The target is DNA polymerase III subunit chi from Sulfuriferula.

Target sequence: MTRVDFYSNATDKLELARLIIQKAHRQGLSIMVHSTDQQALGELDRRLWSDPATSFLPHCSTEAAHAAQTPVVLGADIGDLSHNDVLINLNDTTPGFFSRFERLIEIVSLDETDRETARQRWVFYKQRGYAMSNHDMSKK

Starting minibinder sequence: QLSPAAKRELAKLKRIYWKKFEPVLEAVKDPKARREALEEFSERLKPRLKEKLEELKAEEAAEEQ

Folding the sequences together gives this model.
């Protein structure tokens, strides 16, 4: 059953996503990043290619011909791909395929609208009995 | 402390190598073998990225005269 991890008070959603991707990839896990925001996906793609400068993190669009062979995919829909370890949700709604994954990661910024939509998703998962935790990124 | 321009050049190099590797990866049918090939490719790429990084740093230092 999917474990749901919220990361709250993120000051930079895309950098947190990049770090989570980097850690999960080092563990040999398959990863999907879900978003319908093409600008956000483009910026995450750019960061994954550029940071860290000398590391290499293979990734592509869910629409790419080689998506099935690539450990990290970015896109709106998982389709027939077999990625099933980690789902990172960058949208403000729950993707219908989230339960195919062992772990769902929700990232919540400091923006109040984002916080409100995240509370709605938290309630949705809690009412369905998913194991949940919250990681408060303001704690340093 | 890498400049944005130098980061872009390294990212271009990574994309070029990835594009050449894609058909190799597609040809490997066994999932374990694909993961191993990808890991080996990544490890072989690292020293080439480090060499390029040092080249870019040297070029930027020379241009700041």
């Amino acid at each position: 059953m999917t474990r749901v991890d919220f990361y709250s008070n993120a000051t930079d959603k895309l950098e947190l996503a990049r770090l989570i991707i980097q850690k999960a990839h080092r563990q040999g896990l398959s990863i999907m990043v879900h978003s319908t925001d093409q600008q956000a996906l483009g910026e995450l793609d750019r960061r994954l290619w550029s940071d860290p400068a000398t590391s290499f993190l293979p990734h592509c669009s869910t629409e790419a011909a080689h998506a099935a062979q690539t450990p990290v995919v970015l896109g709106a829909d998982i389709g027939d791909l077999s990625h099933n370890d980690v789902l990172i949700n960058l949208n403000d709604t729950t993707p219908g395929f989230f339960s195919r994954f062992e772990r769902l990661i929700e990232i919540v910024s400091l923006d109040e609208t984002d916080r409100e939509t995240a509370r709605q998703r938290w309630v949705f998962y809690k009412q369905r009995g998913y194991a949940m935790s919250n990681h408060d990124m303001s704690k340093k | 402390q890498l400049s944005p321009a130098a980061k872009r050049e390294l990212a271009k190099l990574k994309r070029i190598y990835w594009k050449k590797f894609e058909p190799v990866l597609e040809a490997v049918k066994d999932p374990k073998a694909r993961r191993e090939a990808l890991e080996e490719f990544s490890e072989r790429l690292k020293p080439r990225l480090k060499e390029k990084l040092e080249e870019l740093k040297a070029e930027e230092a020379a241009e700041e005269q």

All structures and outcomes described here come from computational prediction, and none has been measured.

## Trial 1: Arg15 and Leu38

R15K/L38Y alters both helices of the binder. Arg15, on the first, forms a salt bridge with target Asp45 and rests against Trp49; Leu38, on the second, lies against target Pro58 and Pro71.

Predicted binding is about the same, so the starting design stays. Lys15 keeps the Trp49 contact without the salt bridge. Tyr38 leaves Pro71, meets target His25, Phe56 and Pro58, and hydrogen-bonds to the Phe56 backbone, while binder Leu53 loses its contact with target Thr54. The gains and losses may cancel.

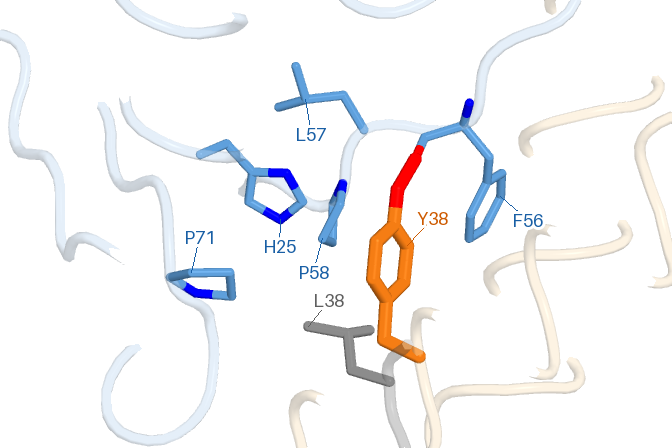
L38Y, with the old side chain in gray, the new one in orange, and target His25, Phe56, Pro58 and Pro71 in blue. Throughout, dashed lines are the polar contacts of just the one model drawn; the text goes by what most predictions agree on, which may be fewer bonds.

## Trial 2: Lys14 and Trp18

K14L/W18F replaces two first-helix residues. Lys14 touches target Trp49 and hydrogen-bonds to the backbone of Trp49, Pro52, Ala53 and Ser55. Binder Trp18 lies among target Trp49, Phe56, Pro58, His66 and Thr70.

The pair is predicted to leave binding much as it was and is not kept. The binder adopts a different pose, however, in which neither Leu14 nor Phe18 steadily touches the target. Leucine cannot make lysine's side-chain hydrogen bonds, which may explain the move. The tie therefore says little about how either replacement suits the original site.

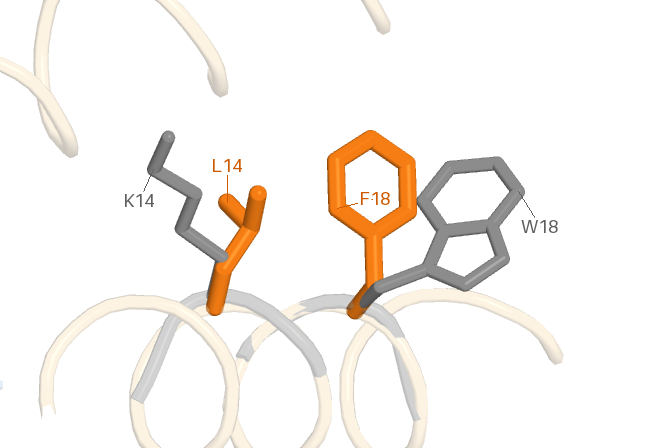
K14L/W18F, with the old binder laid onto the new pose and no target residue near enough to draw.

## Trial 3: Glu26

E26N exchanges a first-helix glutamate, which rests against target His66, for a shorter, neutral amide.

Little difference in binding is predicted, and Glu26 stays. Asn26 only grazes target His66 and Gln69, suggesting that neither the glutamate's charge nor its packing contributes much in this design.

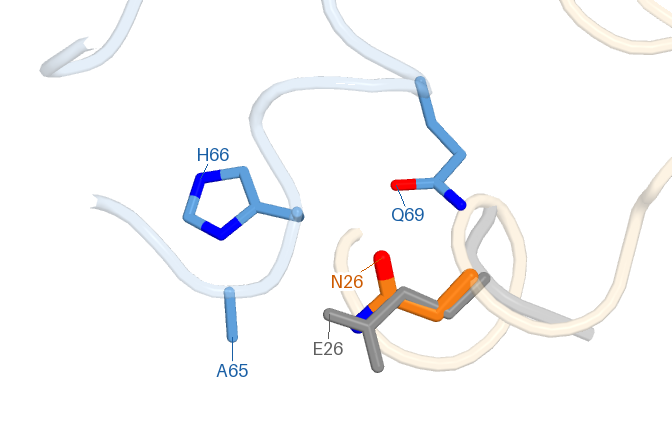
E26N beside target Ala65, His66 and Gln69.

## Trial 4: Glu22 and Arg34

E22D/R34E shortens one binder side chain and reverses the charge of another. Glu22, on the first helix, touches and hydrogen-bonds to target His66, while Arg34, on the second, lies against target Gln69.

Together the changes are predicted to diminish binding greatly, and both are dropped. No reliable pose emerges from which to read new contacts. Aspartate may be too short to reach His66, and glutamate may be a poor substitute for the long, positive arginine, but the effects cannot be separated.

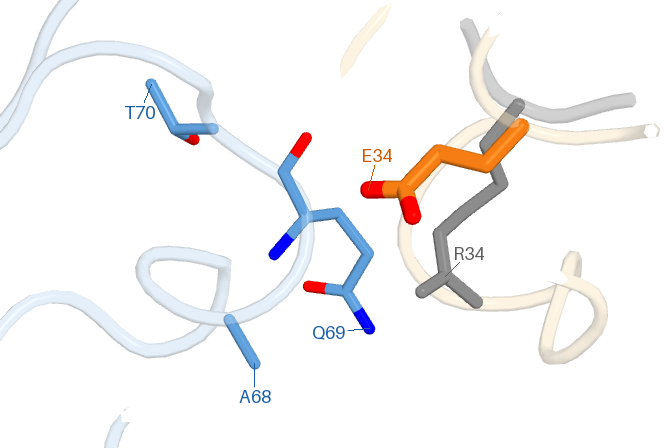
R34E near target Ala68, Gln69 and Thr70.

## Trial 5: Lys14 and Arg15

K14L/R15K changes neighbors on the binder's first helix. Lys14 donates hydrogen bonds to the target backbone from Trp49 into the following loop, and Arg15 contacts target Asp45 and Trp49.

Binding is predicted to hold roughly level, leaving the starting design as the best design so far. Again the binder sits differently, with neither new residue in steady contact. Since trial 2 shares K14L, losing the lysine is the likeliest cause of the rearrangement.

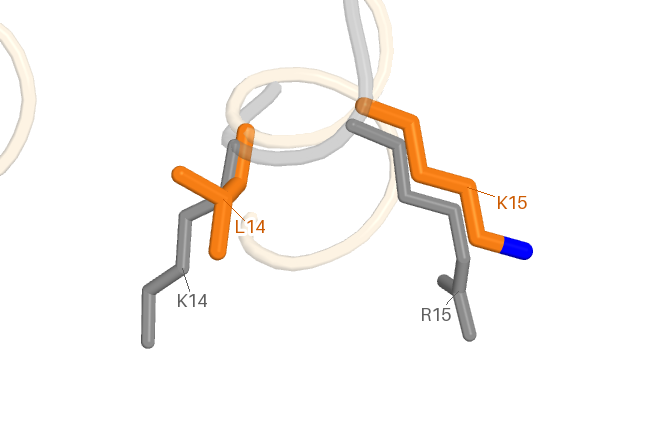
K14L/R15K, with the old binder superimposed on the new pose and no target residue within drawing range.

## Trial 6: Arg34 and Leu49

R34N/L49N places asparagine at well-separated points on the second helix. Binder Arg34 contacts target Gln69, and binder Leu49 contacts target Thr54.

This combination is predicted to diminish binding sharply and is discarded. The binder cannot be placed with confidence. A short polar side chain may lack the reach of arginine or the nonpolar surface of leucine. Arg34 is also replaced in trial 4, which suggests that it matters, although each trial includes another change.

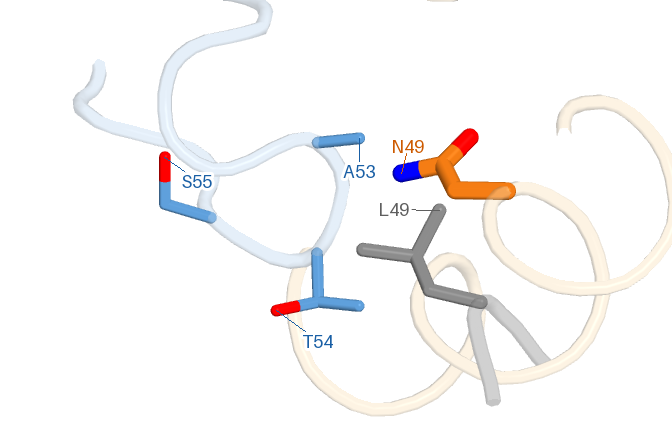
L49N alongside target Ala53, Thr54 and Ser55.

## Trial 7: Arg35 and Leu38

R35M/L38F acts on successive turns of the second helix. Arg35 hydrogen-bonds to the backbone of target Gly28, and Leu38 sits against target Pro58 and Pro71.

The prediction is for essentially unchanged binding, so neither change is retained. Met35 now leans on target His25, and Phe38 on target Phe56 and Pro58, while binder Leu53 parts from target Thr54. As with tyrosine earlier, position 38 seems to accommodate an aromatic ring without clear benefit.

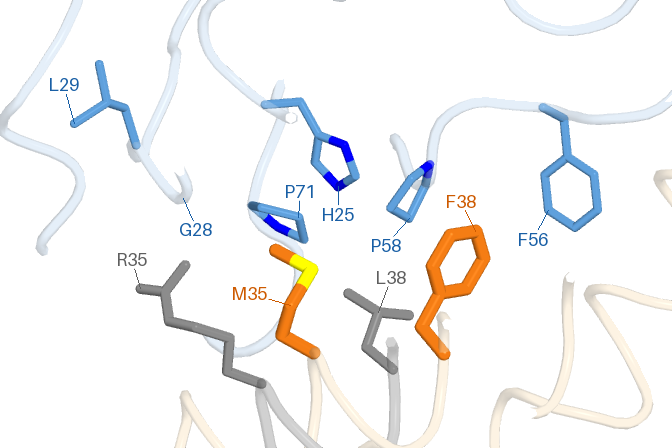
R35M/L38F among target His25, Gly28, Phe56, Pro58 and Pro71.

## Trial 8: Lys14 and Lys50

K14N/K50E replaces two binder lysines. Lys14 is hydrogen-bonded to the target backbone, whereas Lys50, on the second helix, merely brushes target Thr54.

The changes are predicted to diminish binding and are set aside. With the pose uncertain, new contacts cannot be assigned. Asparagine can donate hydrogen bonds, but it probably lacks the length and positive charge that suit lysine to a cluster of backbone carbonyls. A contribution from K50E cannot be excluded.

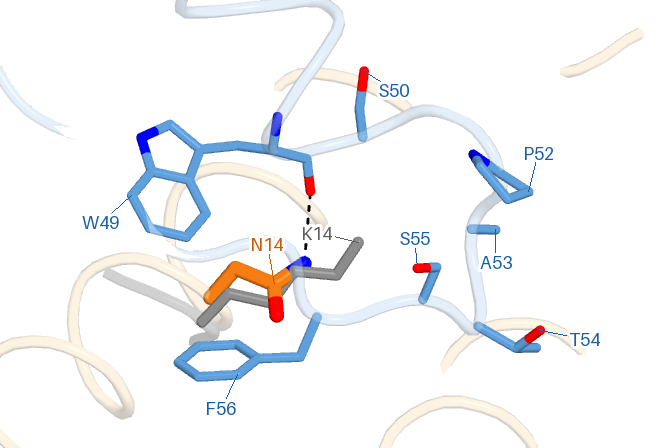
K14N with target Trp49, Pro52, Ala53, Ser55 and their neighbors.

## Trial 9: Arg48 and Lys50

R48Q/K50E makes the second helix more negative. Arg48 has no lasting contact with the target, and Lys50 only skims target Thr54.

Predicted binding hardly moves, and the starting design remains. Gln48 and Glu50 are as peripheral as their predecessors, though binder Arg15 loses its salt bridge to target Asp45. The tolerance of K50E here points to K14N as the main liability in trial 8.

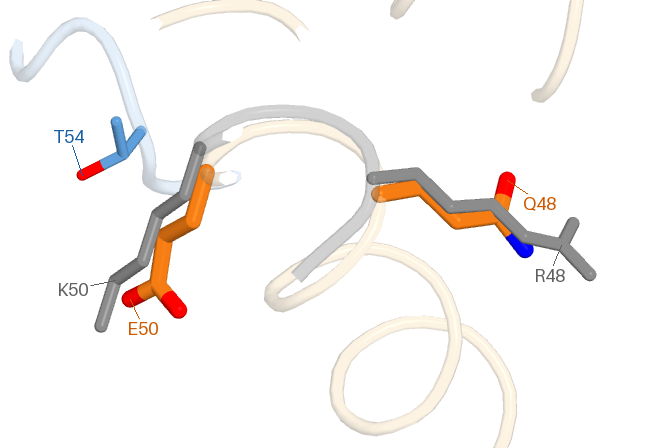
R48Q/K50E with target Thr54.

## Trial 10: Trp18

W18V puts a small, branched side chain in place of the binder's indole ring, which touches target Trp49, Phe56, Pro58, His66 and Thr70.

This single change is predicted to diminish binding, so Trp18 stays. No dependable pose is found for the variant. Valine is probably too small to span the broad, ring-rich surface that tryptophan covers.

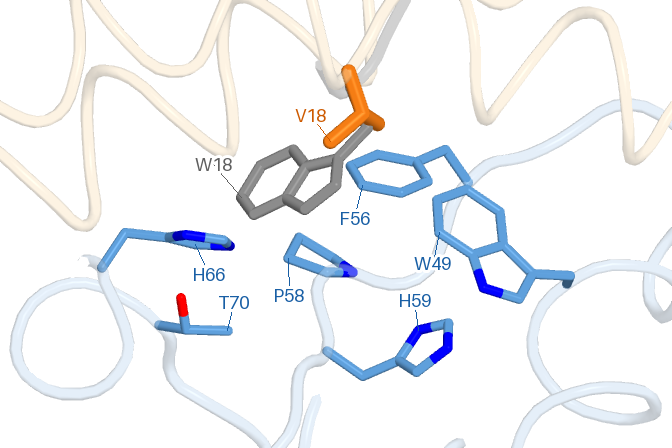
W18V amid target Trp49, Phe56, Pro58, His66 and Thr70.

## Trial 11: Leu13

L13I swaps a first-helix leucine for its isomer. Leu13 makes no consistent contact with the target.

Binding is predicted to be much the same, and the change is not adopted. Ile13 also stays clear of the target, as might be expected for a conservative exchange outside the interface.

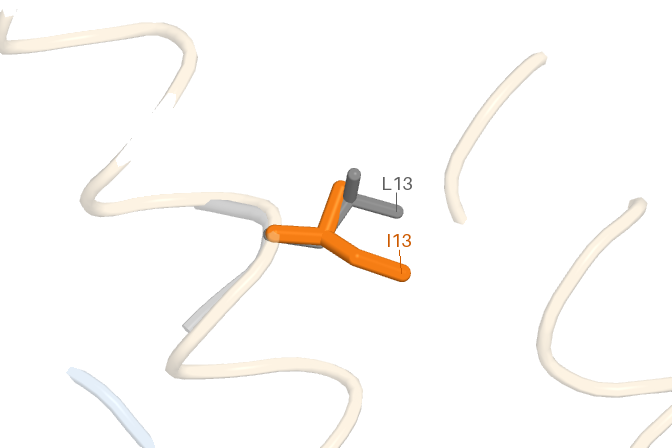
L13I, with no target residue close enough to show.

## Trial 12: Lys46 and Pro47

K46N/P47V changes adjacent residues in the binder's second helix. Neither Lys46 nor Pro47 steadily touches the target.

The pair is predicted to boost binding, and this variant becomes the best design so far. Asn46 hydrogen-bonds to the backbone of target Phe56, a residue already contacted by binder Phe41 and Leu45. Val47 stays out of contact, but replacing proline restores a backbone NH and may make the helix more regular. Either effect, or both, could account for the gain.

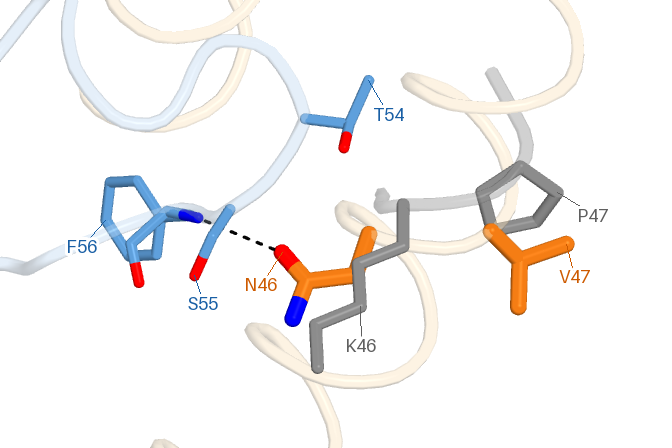
K46N/P47V near target Thr54, Ser55 and Phe56.

## Trial 13: Arg15 and Phe41

R15H/F41Y is made in the design carrying K46N/P47V. Binder Arg15 pairs with target Asp45 and lies along Trp49, while Phe41, on the second helix, meets target Phe56.

These changes are predicted to diminish binding substantially and are rejected. His15 still touches Trp49 but makes no salt bridge, Tyr41 has no steady contact, and binder Ala11 separates from Trp49. The salt bridge disappears at little cost in trials 1 and 9, so a poorly accommodated tyrosine hydroxyl or the shape of histidine is a likelier cause.

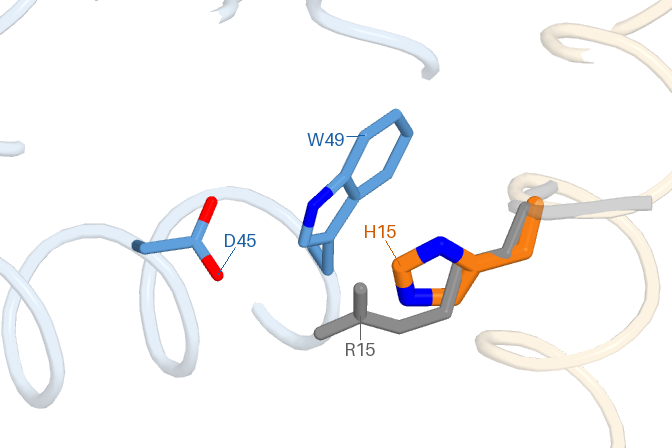
R15H beside target Asp45 and Trp49.

## Trial 14: Leu53

L53A trims a leucine late in the binder's second helix, where it rests against target Thr54.

The smaller residue is predicted to boost binding and joins K46N/P47V in the best design so far. Binder Ala53 scarcely reaches Thr54, so the contacts do not explain the gain. Alanine may favor the helix or let it settle more comfortably against the target loop.

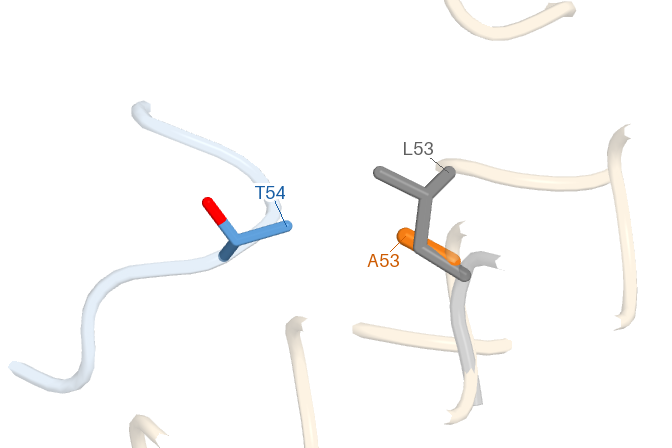
L53A next to target Thr54.

## Trial 15: Leu10 and Leu38

L10F/L38A enlarges one binder leucine and shrinks another. Leu10, on the first helix, touches target Ala53, and Leu38 covers target Pro58 and Pro71.

The result is predicted to diminish binding greatly, and both leucines stay. The binder shifts to another pose, where neither Phe10 nor Ala38 holds a contact. Because larger residues are tolerated at position 38, alanine may leave too little nonpolar surface there, although crowding by Phe10 is also possible.

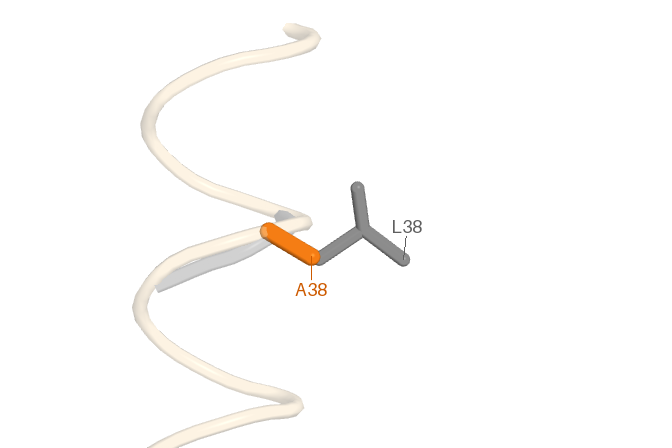
L38A, with the old binder overlaid on the new pose and no target residue near enough to appear.

## Trial 16: Arg15 and Arg34

R15G/R34K replaces two binder arginines. In the best design so far, Arg15 lies against target Trp49 without its earlier salt bridge, and Arg34 contacts target Gln69.

This pair is predicted to diminish binding and is not carried forward. Lys34 preserves the Gln69 contact, but Gly15 hardly reaches Trp49. Some contacts form elsewhere, yet binder Ala11, Lys14 and Trp18 lose their packing against target Trp49, Phe56 and Pro58, respectively. Glycine is the more plausible cause, since it removes a side chain and tends to loosen helices.

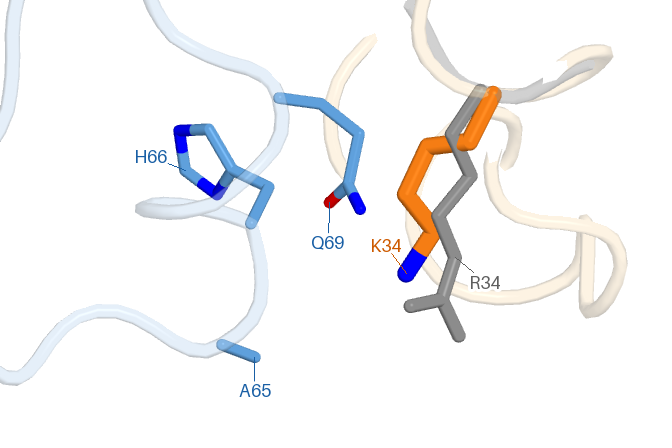
R34K near target Ala65, His66 and Gln69, with the old binder laid onto the new pose.

## Trial 17: Ala11 and Glu26

A11L/E26N changes two distant sites on the first helix. Ala11 touches target Trp49, and Glu26 rests against target His66.

Together they are predicted to boost binding, and both are kept. Leu11 contacts target Trp49 and Ser50, and Asn26 hydrogen-bonds to His66. Binder Lys7 and Lys14 gain packing against target Ala53, and binder Leu25 moves from target Gln69 to His66. Meanwhile, Lys14 loses touch with target Phe56, as does Trp18 with target Pro58.

E26N alone makes little difference in trial 3, which suggests that leucine's larger nonpolar surface helps. That trial uses an earlier design, however, and the new hydrogen bond may also contribute.

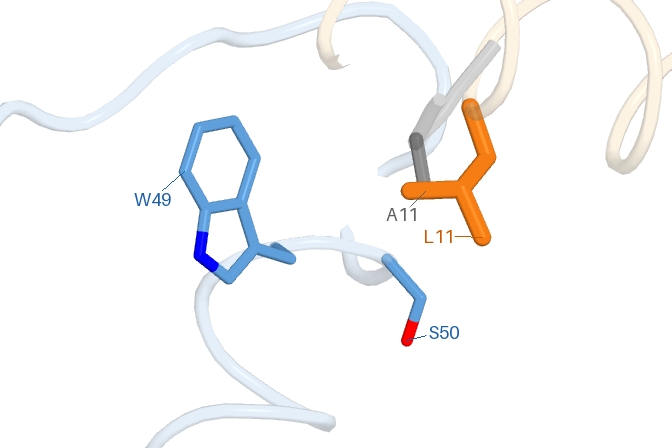
A11L against target Trp49 and Ser50.

## The final design

The best design overall carries A11L/E26N/K46N/P47V/L53A. These changes are predicted to boost binding greatly over the starting design, and the interface is modelled with confidence.

Final sequence: QLSPAAKRELLKLKRIYWKKFEPVLNAVKDPKARREALEEFSERLNVRLKEKAEELKAEEAAEEQ

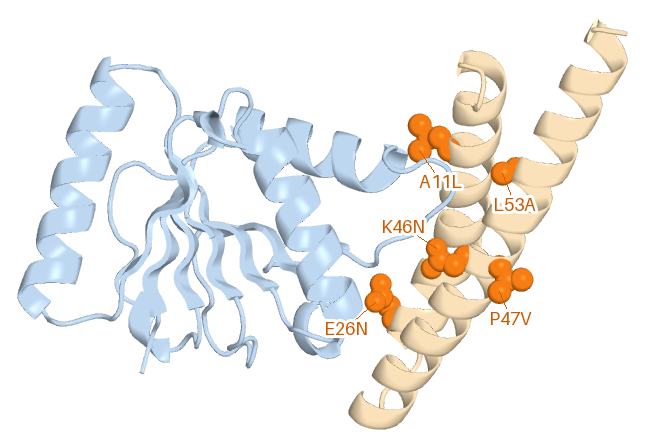
The whole final complex, with the target in pale blue, the binder in pale orange, and side chains that differ from the start as orange spheres.

## What this target wants from a binder

The predictions favor a binder that covers target Trp49, Phe56 and Pro58 with nonpolar surface while hydrogen-bonding to the nearby backbone. On the first helix, this means a broad aromatic ring at position 18, leucine at 11, and a long side chain such as arginine or lysine at 15, whose salt bridge appears dispensable. Lysine at 14 seems to set the pose through its hydrogen bonds to the target backbone.

On the second helix, the favored arrangement has leucine or an aromatic residue at 38, with hydrophobic Phe41, Leu45 and Leu49 around target Phe56. It also has a hydrogen-bonding asparagine at 46, tested only together with valine at 47, and a small alanine at 53. Near target His66 and Gln69, the preferred design uses polar side chains: glutamate at 22, asparagine at 26 and arginine at 34.

The predictions argue most directly against shrinking binder Trp18 to valine. Paired changes also counsel against asparagine at 14, glycine at 15, and short or acidic residues at 34, as well as the combinations L10F/L38A and R15H/F41Y.